User: The target is a pentapeptide repeat-containing protein from Cyanophyceae, possibly one domain of a longer chain, and the binder is an antibody Fv. Here are the two, numbered sequentially along each chain.
Target sequence: MDVEEFFRRYEAGERDFSGVDLSGANLEGVVLEDVNFVGADLSGASLCEASLNRVDLSKAELSGASFSEAGLVEVNLTGAILTNTFFGEPCMRRVNLTRVDLSEVNILWIENERRIKGIILCDTTMPDGTIRNDHCI
Starting heavy-chain and light-chain sequences: VH: EVQLVESGGGLVQPDGSLRLSCAVSGYSSIYGFVMNWIRQTPGKGLEWVASVDHKDEKYYNPSVKGRITISRDGSKNTFYLQMNSLRAEDTAVYYCAKLHLEEPFNRFHVWGQGTLVTVSS VL: DIQLTQSPSSLSASVGDRVTITCRASKSLIDDDNDALNWYQQKPGRAPKLLIYAADELDSGVPSRFSGSGSGTDFTLTISSLQPEDFATYYCQQRLEIPTTFGQGTKVEIK

Here is the predicted structure of the unmutated complex.
């Protein structure tokens, strides 16, 4: 699916894009709200300066994707594949990182910043390689 | 790198109409963008005029509601401001500005160069 | 609408001076744990340029001599050592409520 078709359907009210192939897509500076991307292929996609609000990326393929200067609010990344994904200094609020491996992600993880709040860590490999289970239930 | 270029300004008579354009370059698509029009006068400074969001919902300053319409054309990567029933107080430089939406840090990160609208008395 | 009042309306300063500009809001701008206040710089014939967001967060590429402070209703923009390129007009903006509003501006001129 190309970006133009994706947005045509999104503007028409569609929200379920589970399993969609948007690999390599240019989504720079876009705002996405209430989107189901479960199992989607976003490998190599650019989400630089994007805003994702209430987006389900569980089990999504995000290898090589970039989230530079992106904002993530109420995003589910459970089980997402993030190998060589770029975050830089992320802005994340209420993001679920259950079973996510951050050790191969380009990320500056500073929890005492106003940029990272309400994160769910359960079986999460941190950038330093340690496993965190702060929020397992 | 995103760039915004306004056009369509000029001299117009009172009660006239004018359509401003904001052309977007440096991005492949304007779908999903949140765009704003902001105007500036020497005496009144900066005033927000209108917005169109990523769901094509539109918001207007009460001072211009009913006379001004914001829109976009994704096939042309362009946003528009249709201005009707123009008055002397509408004389201003009009900027388009893209919202960087990153709660709680929302801000106007990218601006165009502006286009001058003069409503002759 | 939320009114923003800047002080002073204009000032004259020399290169190397410390400059402070204040912005007062007609109501508290606290939104969650942050203040919904931005600062912009504008040079003649140019569009405004973002300097600071959330009262004290410096935009990428903005020199460290710029800083923002304050909370609630009273905010300050500080230039620690004025440079020739800093002679401009500065605006605060609130984004707490629609319509978003701007201060009247503070012009910083060469002494």
């Amino acid at each position: 699916m190309d970006v133009e078709e994706f947005f045509r359907r999104y503007e028409a009210g569609e929200r379920d894009f589970s399993g969609v192939d948007l690999s390599g897509a240019n989504l720079e500076g876009v705002v996405l709200e209430d989107v189901n991307f479960v199992g989607a292929d976003l490998s190599g996609a650019s989400l630089c300066e994007a805003s994702l609000n209430r987006v389900d990326l569980s089990k999504a393929e995000l290898s090589g994707a970039s989230f530079s200067e992106a904002g993530l609010v109420e995003v589910n990344l459970t089980g997402a594949i993030l190998t060589n994904t770029f975050f830089g200094e992320p802005c994340m609020r209420r993001v679920n990182l259950t079973r996510v491996d951050l050790s191969e992600v380009n990320i500056l993880w500073i929890e005492n910043e106003r940029r990272i709040k309400g994160i769910i860590l359960c079986d999460t490999t941190m950038p330093d390689g340690t496993i965190r289970n702060d929020h397992c239930i | 790198e995103v760039q915004l270029v306004e056009s369509g300004g000029g001299l117009v008579q009172p009660d006239g109409s004018l359509r401003l354009s904001c052309a977007v370059s440096g991005y492949s698509s304007i779908y999903g963008f949140v765009m704003n029009w902001i105007r500036q006068t020497p005496g009144k400074g900066l005033e927000w005029v209108a917005s169109v969001d990523h769901k094509d919902e539109k918001y207007y300053n009460p001072s211009v509601k009913g006379r001004i319409t914001i829109s976009r054309d994704g096939s042309k990567n362009t946003f528009y401001l249709q201005m009707n029933s123009l008055r002397a107080e509408d004389t201003a430089v009009y900027y388009c500005a893209k919202l960087h939406l990153e709660e709680p840090f929302n801000r106007f990160h990218v601006w165009g160069q502006g286009t001058l609208v003069t409503v002759s008395s | 609408d939320i009114q923003l009042t800047q002080s002073p309306s204009s000032l004259s300063a020399s290169v190397g001076d410390r400059v402070t500009i204040t912005c007062r809001a007609s109501k508290s701008l606290i939104d969650d744990d942050n203040d919904a206040l931005n600062w912009y710089q504008q040079k003649p014939g140019r569009a405004p340029k973002l300097l600071i967001y959330a009262a004290d967060e410096l935009d990428s590429g903005v020199p460290s001599r710029f800083s923002g402070s304050g909370s609630g209703t009273d905010f300050t923009l500080t230039i620690s050592s004025l440079q020739p390129e800093d002679f401009a007009t500065y605006y605060c903006q609130q984004r707490l409520e629609i319509p978003t509003t701007f201060g009247q501006g503070t012009k910083v001129e060469i002494k």
What does the site look like?

Reply: It mixes greasy and charged patches. Phe7, Tyr10 and Glu11 of the target lie on helices, next to a strand running through Val30, Val31 and Glu33. Beyond them come the acids Glu49 and Glu69, then a basic edge of Arg93, Arg114, Arg115 and Lys117. In the starting design, the heavy chain covers the helices, the strand and the acids, while light-chain acids face the basic edge. Structures and effects alike are computed, each effect being judged from a model's predicted interface; nothing here is measured.

User: Round 1 puts leucine in place of heavy-chain Gly32 and isoleucine in place of heavy-chain Leu101. How does the pair do?

Reply: It is predicted to bind far worse, so the template stays as it was. Gly32, in CDR-H1, offers only a backbone hydrogen bond to the target's Val31. Leu32 keeps that bond and adds packing on Phe7, Tyr10 and Val30. In CDR-H3, Ile101 still packs on Val31 and Ser51 but loses the backbone hydrogen bond to Ser51. The binder also shifts, and heavy-chain Arg72 loses its salt bridge with Glu11. That lost charge pairing may contribute, but the two edits can't be separated.

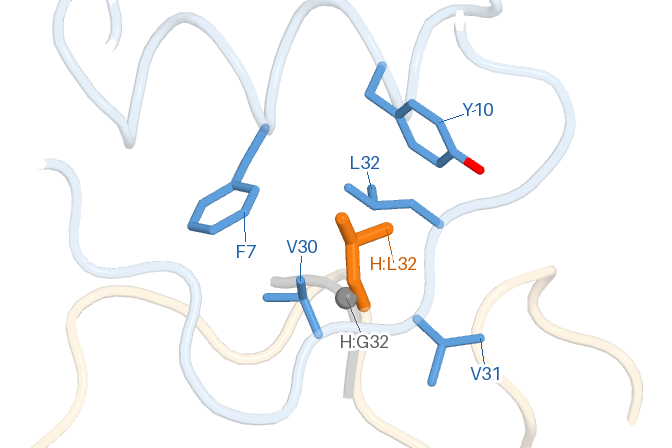
Leucine in place of heavy-chain Gly32, near target Phe7, Tyr10, Val30, Val31 and Leu32; the old side chain is gray, the new one orange and the target blue. Throughout, dashed lines are the polar contacts of just the one model drawn; the text follows the consensus of the predictions, so the two can differ.

User: Round 2 tries histidine in place of heavy-chain Lys98 and asparagine in place of heavy-chain Leu101. What happens?

Reply: This version ranks far worse, and the template is unchanged. Both residues sit in CDR-H3. Lys98 packs on Gly29 and hydrogen-bonds to its backbone; Leu101 packs on Val31 and Ser51. The model can't place the edited binder reliably, so no new contacts can be read. Polar Asn101 probably suits the greasy Val31 less well than leucine does, though His98 may share the blame.

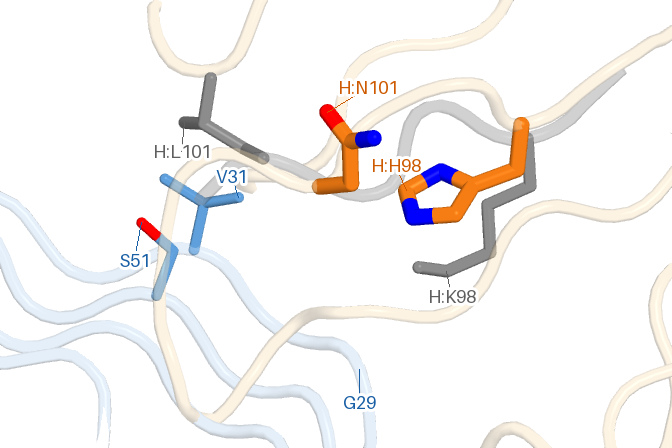
Asparagine in place of heavy-chain Leu101 and histidine in place of heavy-chain Lys98, laid onto the template's pose near target Gly29, Val31 and Ser51.

User: Round 3 has tyrosine in place of heavy-chain His109 and arginine in place of light-chain Asp33. Does the template change?

Reply: No: the pair is predicted to bind far worse. In CDR-H3, His109 only grazes Glu49, and Tyr109 makes similarly light contact with Gly29 and Glu49. The clearer change is in CDR-L1, where Asp33 forms a salt bridge with Lys117 and Arg33 finds no lasting partner. A positive side chain near a lysine is likely a poor match. Heavy-chain Arg72 also loses its salt bridge with Glu11.

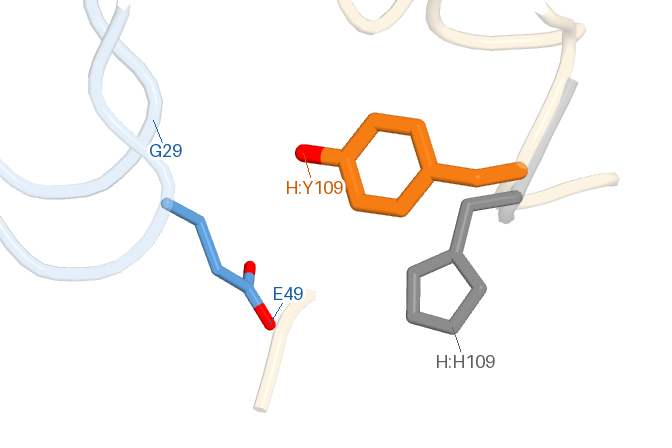
Tyrosine in place of heavy-chain His109, with target Gly29 and Glu49.

User: Round 4 combines proline in place of heavy-chain Leu101 with asparagine in place of heavy-chain Phe105. Where does that land?

Reply: Far below the template in predicted binding, so neither edit is kept. Both are in CDR-H3. Leu101 packs on Val31 and Ser51 and uses its own backbone to hydrogen-bond to Ser51, while Phe105 packs on Cys91 and Arg114. With the edits, the predicted placement is too uncertain to show what replaces those contacts. Proline has no backbone NH to offer and asparagine is less greasy than phenylalanine; either could matter.

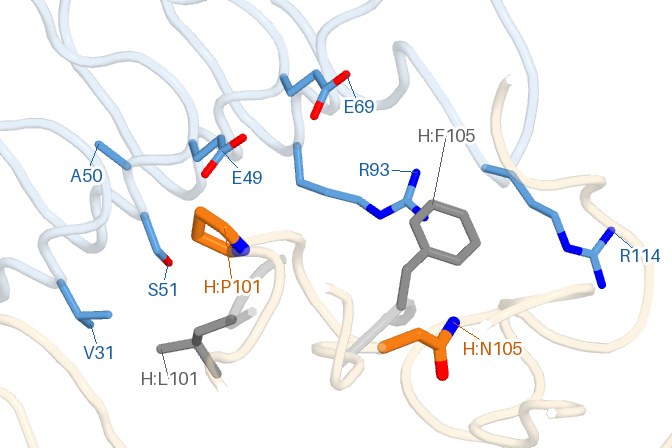
Proline in place of heavy-chain Leu101 and asparagine in place of heavy-chain Phe105, with target Val31, Glu49, Ala50, Ser51, Glu69, Arg93 and Arg114.

User: Round 5 uses threonine in place of heavy-chain Leu101 and glutamine in place of heavy-chain Pro104. How does it compare?

Reply: It ranks far worse than the template, which carries on unchanged. Leu101 has the contacts described before, and Pro104, also in CDR-H3, packs on Arg93. Again the model gives no dependable placement for the edited binder. Threonine is smaller and more polar than leucine, so weaker packing on Val31 is a plausible cause, but the glutamine can't be excluded.

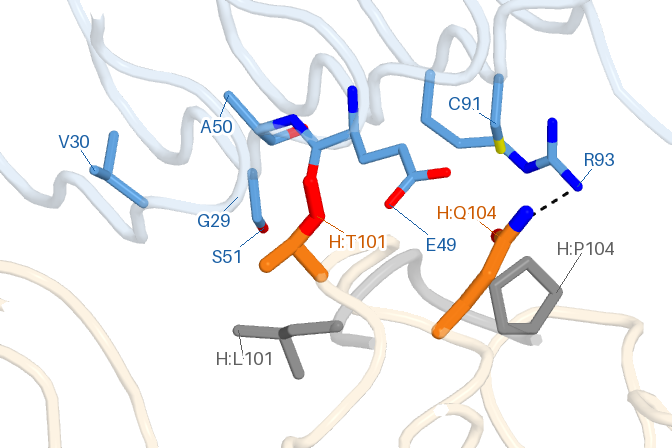
Threonine in place of heavy-chain Leu101 and glutamine in place of heavy-chain Pro104, with target Gly29, Val30, Glu49, Ala50, Ser51, Cys91 and Arg93.

User: Round 6 returns to leucine in place of heavy-chain Gly32, now with glutamine in place of heavy-chain Glu102. What is the result?

Reply: The pair is predicted to bind better and becomes the new template. Leu32 again packs on Phe7, Tyr10 and Val30 and keeps the backbone bond to Val31. In CDR-H3, Glu102 packs on Cys91 and pairs with Arg115. Gln102 gives up that salt bridge, but its side chain hydrogen-bonds to the backbones of Glu69, Ala70 and Glu89. A neutral side chain probably sits more easily beside those two acids. Light-chain Asp32 also gains a salt bridge with Arg93. The credit belongs to the pair, since neither edit is tested alone.

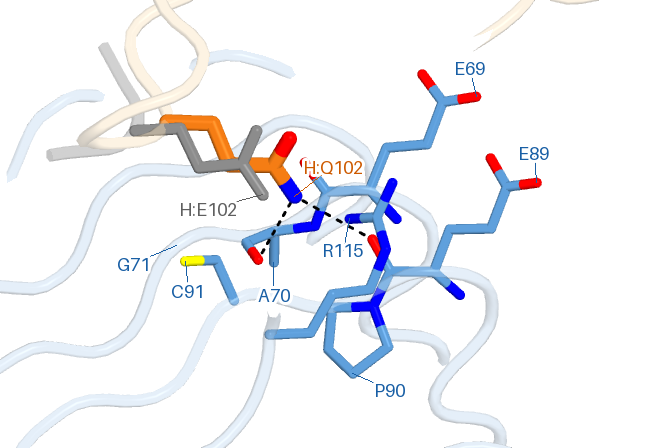
Glutamine in place of heavy-chain Glu102, with target Glu69, Ala70, Gly71, Glu89, Pro90, Cys91 and Arg115.

User: Round 7 changes four residues: isoleucine in place of heavy-chain Ser28, serine in place of heavy-chain Leu32, glutamine in place of heavy-chain Phe105 and phenylalanine in place of light-chain Asp56. Is that set kept?

Reply: It isn't; it ranks about level with the template. In CDR-H1, Ile28 has no lasting contact, and Ser32 reaches Val30 and Val31 but loses Phe7 and Tyr10. In CDR-H3, Gln105 still packs on Cys91 and now hydrogen-bonds to Arg115. In CDR-L2, Phe56 swaps a salt bridge with Arg114 for packing on it. Losses and gains may offset each other, but the set doesn't show what each edit does.

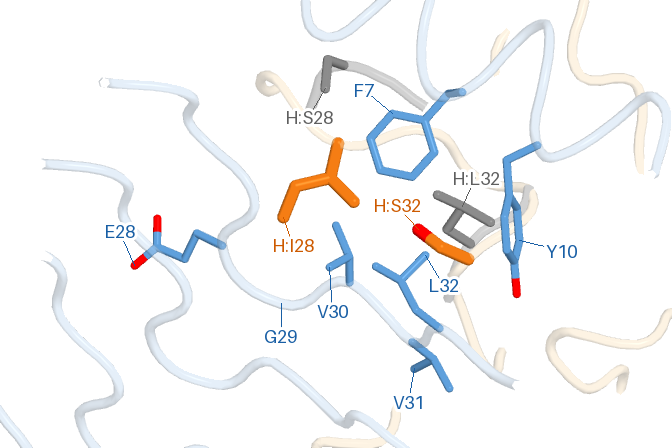
Serine in place of heavy-chain Leu32 and isoleucine in place of heavy-chain Ser28, with target Phe7, Tyr10, Glu28, Gly29, Val30, Val31 and Leu32.

User: Round 8 places asparagine at heavy-chain His109 and valine at light-chain Asn34. How do they fare?

Reply: Together they rank better, and both go into the template. Asn109, in CDR-H3, makes a hydrogen bond to Glu49, which His109 only grazes. In CDR-L1, Asn34 hydrogen-bonds to Arg114 and packs on it, whereas Val34 makes only slight contact. Heavy-chain Phe105 now packs on Arg114 as well. The new polar contact with Glu49 is a likely help, though the valine's share is unknown.

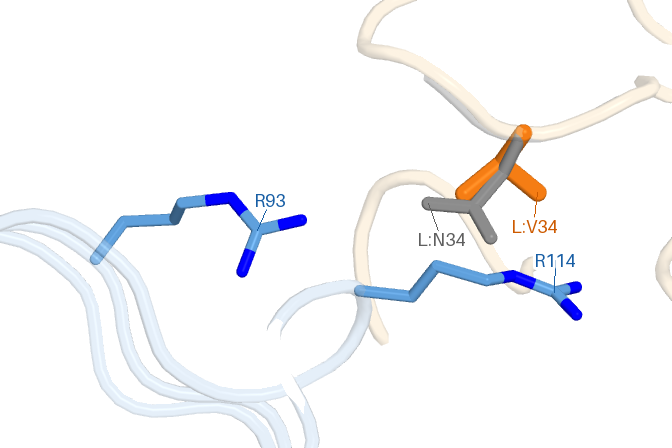
Valine in place of light-chain Asn34, with target Arg93 and Arg114.

User: Round 9 brings threonine in place of heavy-chain Tyr27, valine in place of heavy-chain Ser29, tyrosine in place of heavy-chain Asn109 and tryptophan in place of light-chain Asp32. What then?

Reply: The set is predicted to bind far worse, leaving the template alone. Tyr27, in CDR-H1, packs on Glu28 and Gly29 and hydrogen-bonds to the backbone of Glu28; Thr27 does neither. Val29 packs on Phe7 and Val30 but drops Ser29's hydrogen bond to Glu11. Tyr109 packs on Glu49 without the hydrogen bond. In CDR-L1, Asp32 has salt bridges with Arg93 and Lys117, and uncharged Trp32 has no lasting contact. Losing that charge pairing probably hurts, but four edits share the result.

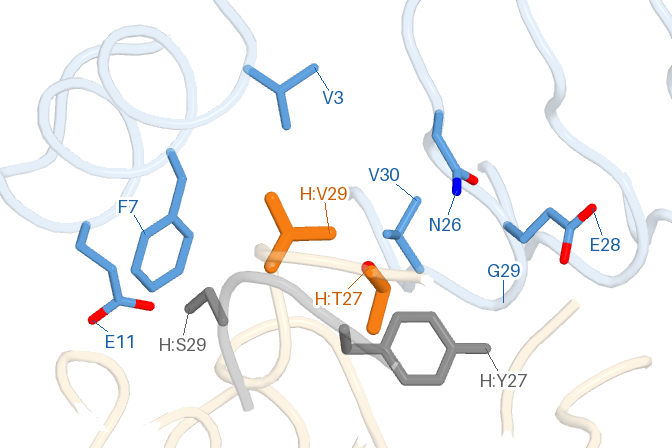
Valine in place of heavy-chain Ser29 and threonine in place of heavy-chain Tyr27, with target Val3, Phe7, Glu11, Asn26, Glu28, Gly29 and Val30.

User: Round 10 pairs arginine in place of heavy-chain Lys55 with isoleucine in place of heavy-chain Leu101. Any difference?

Reply: Hardly any; the pair ranks about the same, and the template stands. Arg55, in CDR-H2, forms a salt bridge with Glu33, where Lys55 makes only light contact. Ile101 packs on Val31 and Ser51 just as Leu101 does, perhaps because both side chains are greasy and alike in size. The contacts don't explain why the added salt bridge brings no gain.

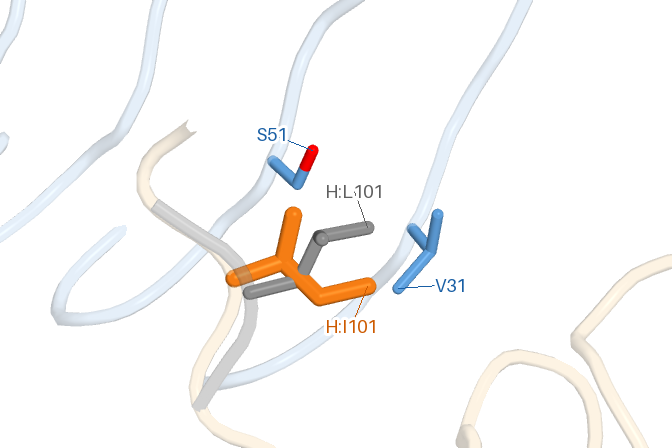
Isoleucine in place of heavy-chain Leu101, with target Val31 and Ser51.

User: Round 11 keeps the arginine idea at heavy-chain Lys55 and adds proline in place of heavy-chain Ser28. Does it move the ranking?

Reply: Not noticeably: predicted binding is about equal, and the template remains. Pro28 packs on Phe7, as Ser28 does, which may be why little changes in CDR-H1. Arg55 again pairs with Glu33, and heavy-chain Arg107 gains a salt bridge with Glu69. The contacts look richer than the outcome suggests.

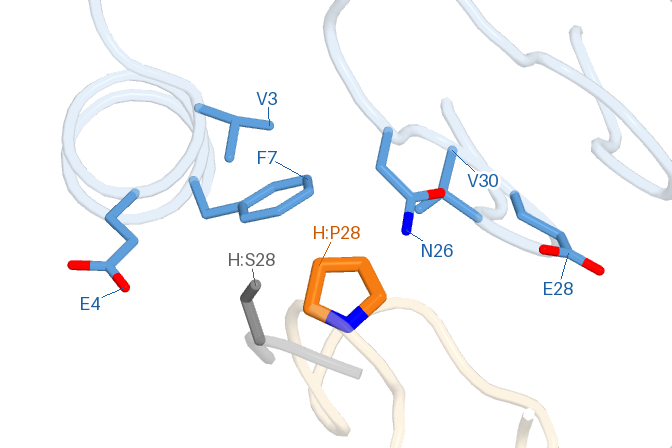
Proline in place of heavy-chain Ser28, with target Val3, Glu4, Phe7, Asn26, Glu28 and Val30.

User: Round 12 joins proline in place of heavy-chain Ser28 to isoleucine in place of heavy-chain Leu101. And this one?

Reply: It too ranks on a par with the template, which is retained. Pro28 still packs on Phe7, and Ile101 on Val31 and Ser51. With greasy contacts preserved at both positions, a level result is unsurprising.

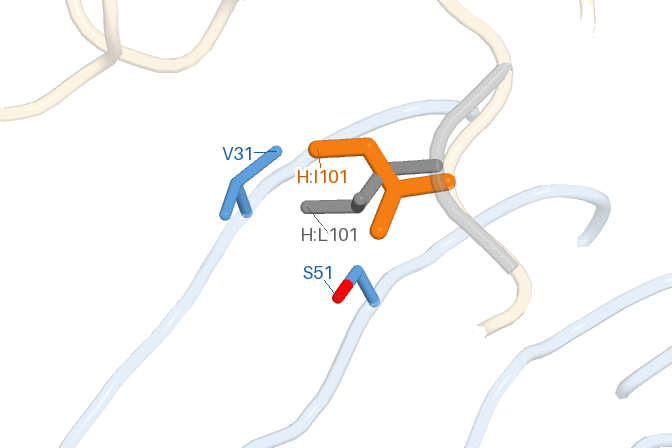
Isoleucine in place of heavy-chain Leu101, with target Val31 and Ser51.

User: Round 13 makes four heavy-chain edits: proline in place of Ser28, asparagine in place of Tyr31, methionine in place of Phe33 and arginine in place of Lys55. What do the predictions say?

Reply: This set is predicted to bind better and becomes the template. Pro28 now packs on Asn26, Glu28 and Val30 as well as Phe7. Asn31, in CDR-H1, keeps Tyr31's packing on Glu11 and adds a hydrogen bond to it. Met33 has no lasting contact, but Phe33 made only light ones. Arg55 pairs with Glu33, while Tyr27 loses its contacts with Glu28. Proline and arginine without the other two edits ranked level in round 11, so the gain seems to need Asn31, Met33 or both. The polar contact with Glu11 is one likely reason.

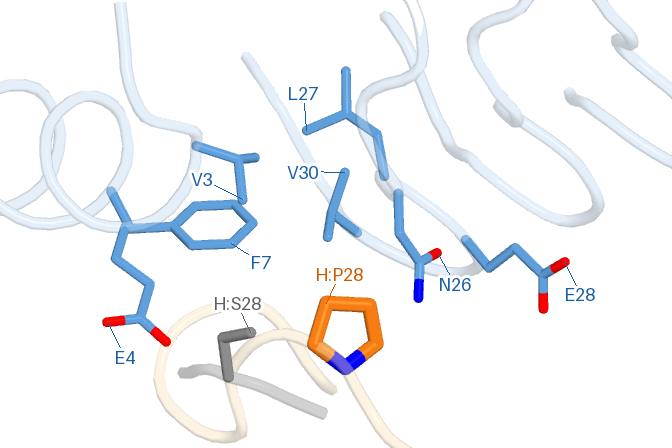
Proline in place of heavy-chain Ser28, with target Val3, Glu4, Phe7, Asn26, Leu27, Glu28 and Val30.

User: Round 14 has alanine in place of heavy-chain Glu103 and histidine in place of light-chain Asp59. Are they carried forward?

Reply: They aren't, as the pair ranks about the same. Glu103, in CDR-H3, only grazes Cys91, and so does Ala103, so little is at stake there. In CDR-L2, Asp59 sits near Glu69, an unfavorable match of like charges. His59 removes it but makes no lasting contact, which may be why relief brings no visible gain.

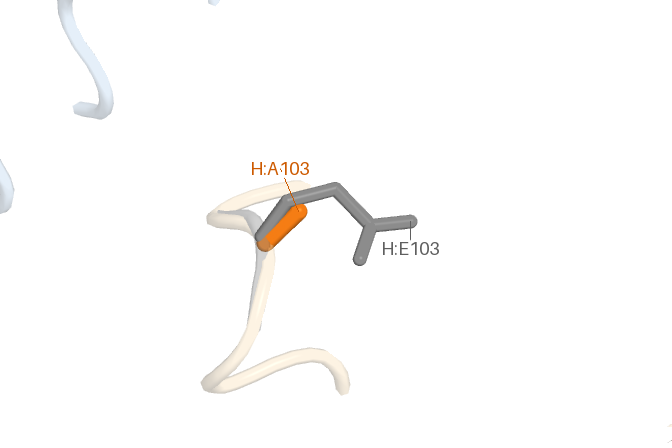
Alanine in place of heavy-chain Glu103, with no target residue close enough to be drawn.

User: Which design stands as the best, then?

Reply: The template from round 13, which is predicted to bind far better than the starting design. It carries Pro28, Asn31, Leu32, Met33, Arg55, Gln102 and Asn109 in the heavy chain and Val34 in the light chain.
Final heavy-chain and light-chain sequences: VH: EVQLVESGGGLVQPDGSLRLSCAVSGYPSINLMVMNWIRQTPGKGLEWVASVDHRDEKYYNPSVKGRITISRDGSKNTFYLQMNSLRAEDTAVYYCAKLHLQEPFNRFNVWGQGTLVTVSS VL: DIQLTQSPSSLSASVGDRVTITCRASKSLIDDDVDALNWYQQKPGRAPKLLIYAADELDSGVPSRFSGSGSGTDFTLTISSLQPEDFATYYCQQRLEIPTTFGQGTKVEIK

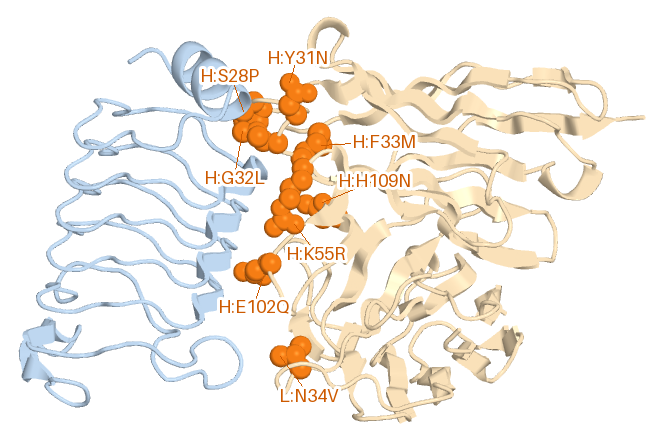
The whole final complex, with the target pale blue, the binder pale orange and the side chains that differ from the start shown as orange spheres.

User: What does this target want from a binder?

Reply: At the center, the predictions favor a greasy side chain at heavy-chain 101, against Val31 and Ser51. Leucine and isoleucine rank alike in the later templates, though isoleucine also appears in round 1's poor pair. Asparagine, proline and threonine there all belong to far worse pairs, so they are best avoided, even if none is tested alone.

Around the target's acids, they favor neutral polar or positive groups: Gln102 by Glu69 and Glu89, Asn109 by Glu49, Asn31 by Glu11 and Arg55 by Glu33. The arginine brings no clear gain in rounds 10 and 11, and the others arrive in company. Tyrosine at heavy-chain 109 appears only in far worse sets.

Near Phe7 and Tyr10, Leu32 fits well by its contacts, but round 7's serine, in a mixed set, ranks level, so leucine may not be essential.

Toward Arg93 and Lys117, they favor keeping acids at light-chain 32 and 33. Tryptophan and arginine there, respectively, come with large predicted losses, again alongside other edits. Asp56 pairs with Arg114, yet phenylalanine is tolerated within round 7's set. The broader caution is that a new contact alone doesn't promise better predicted binding; what it replaces matters too.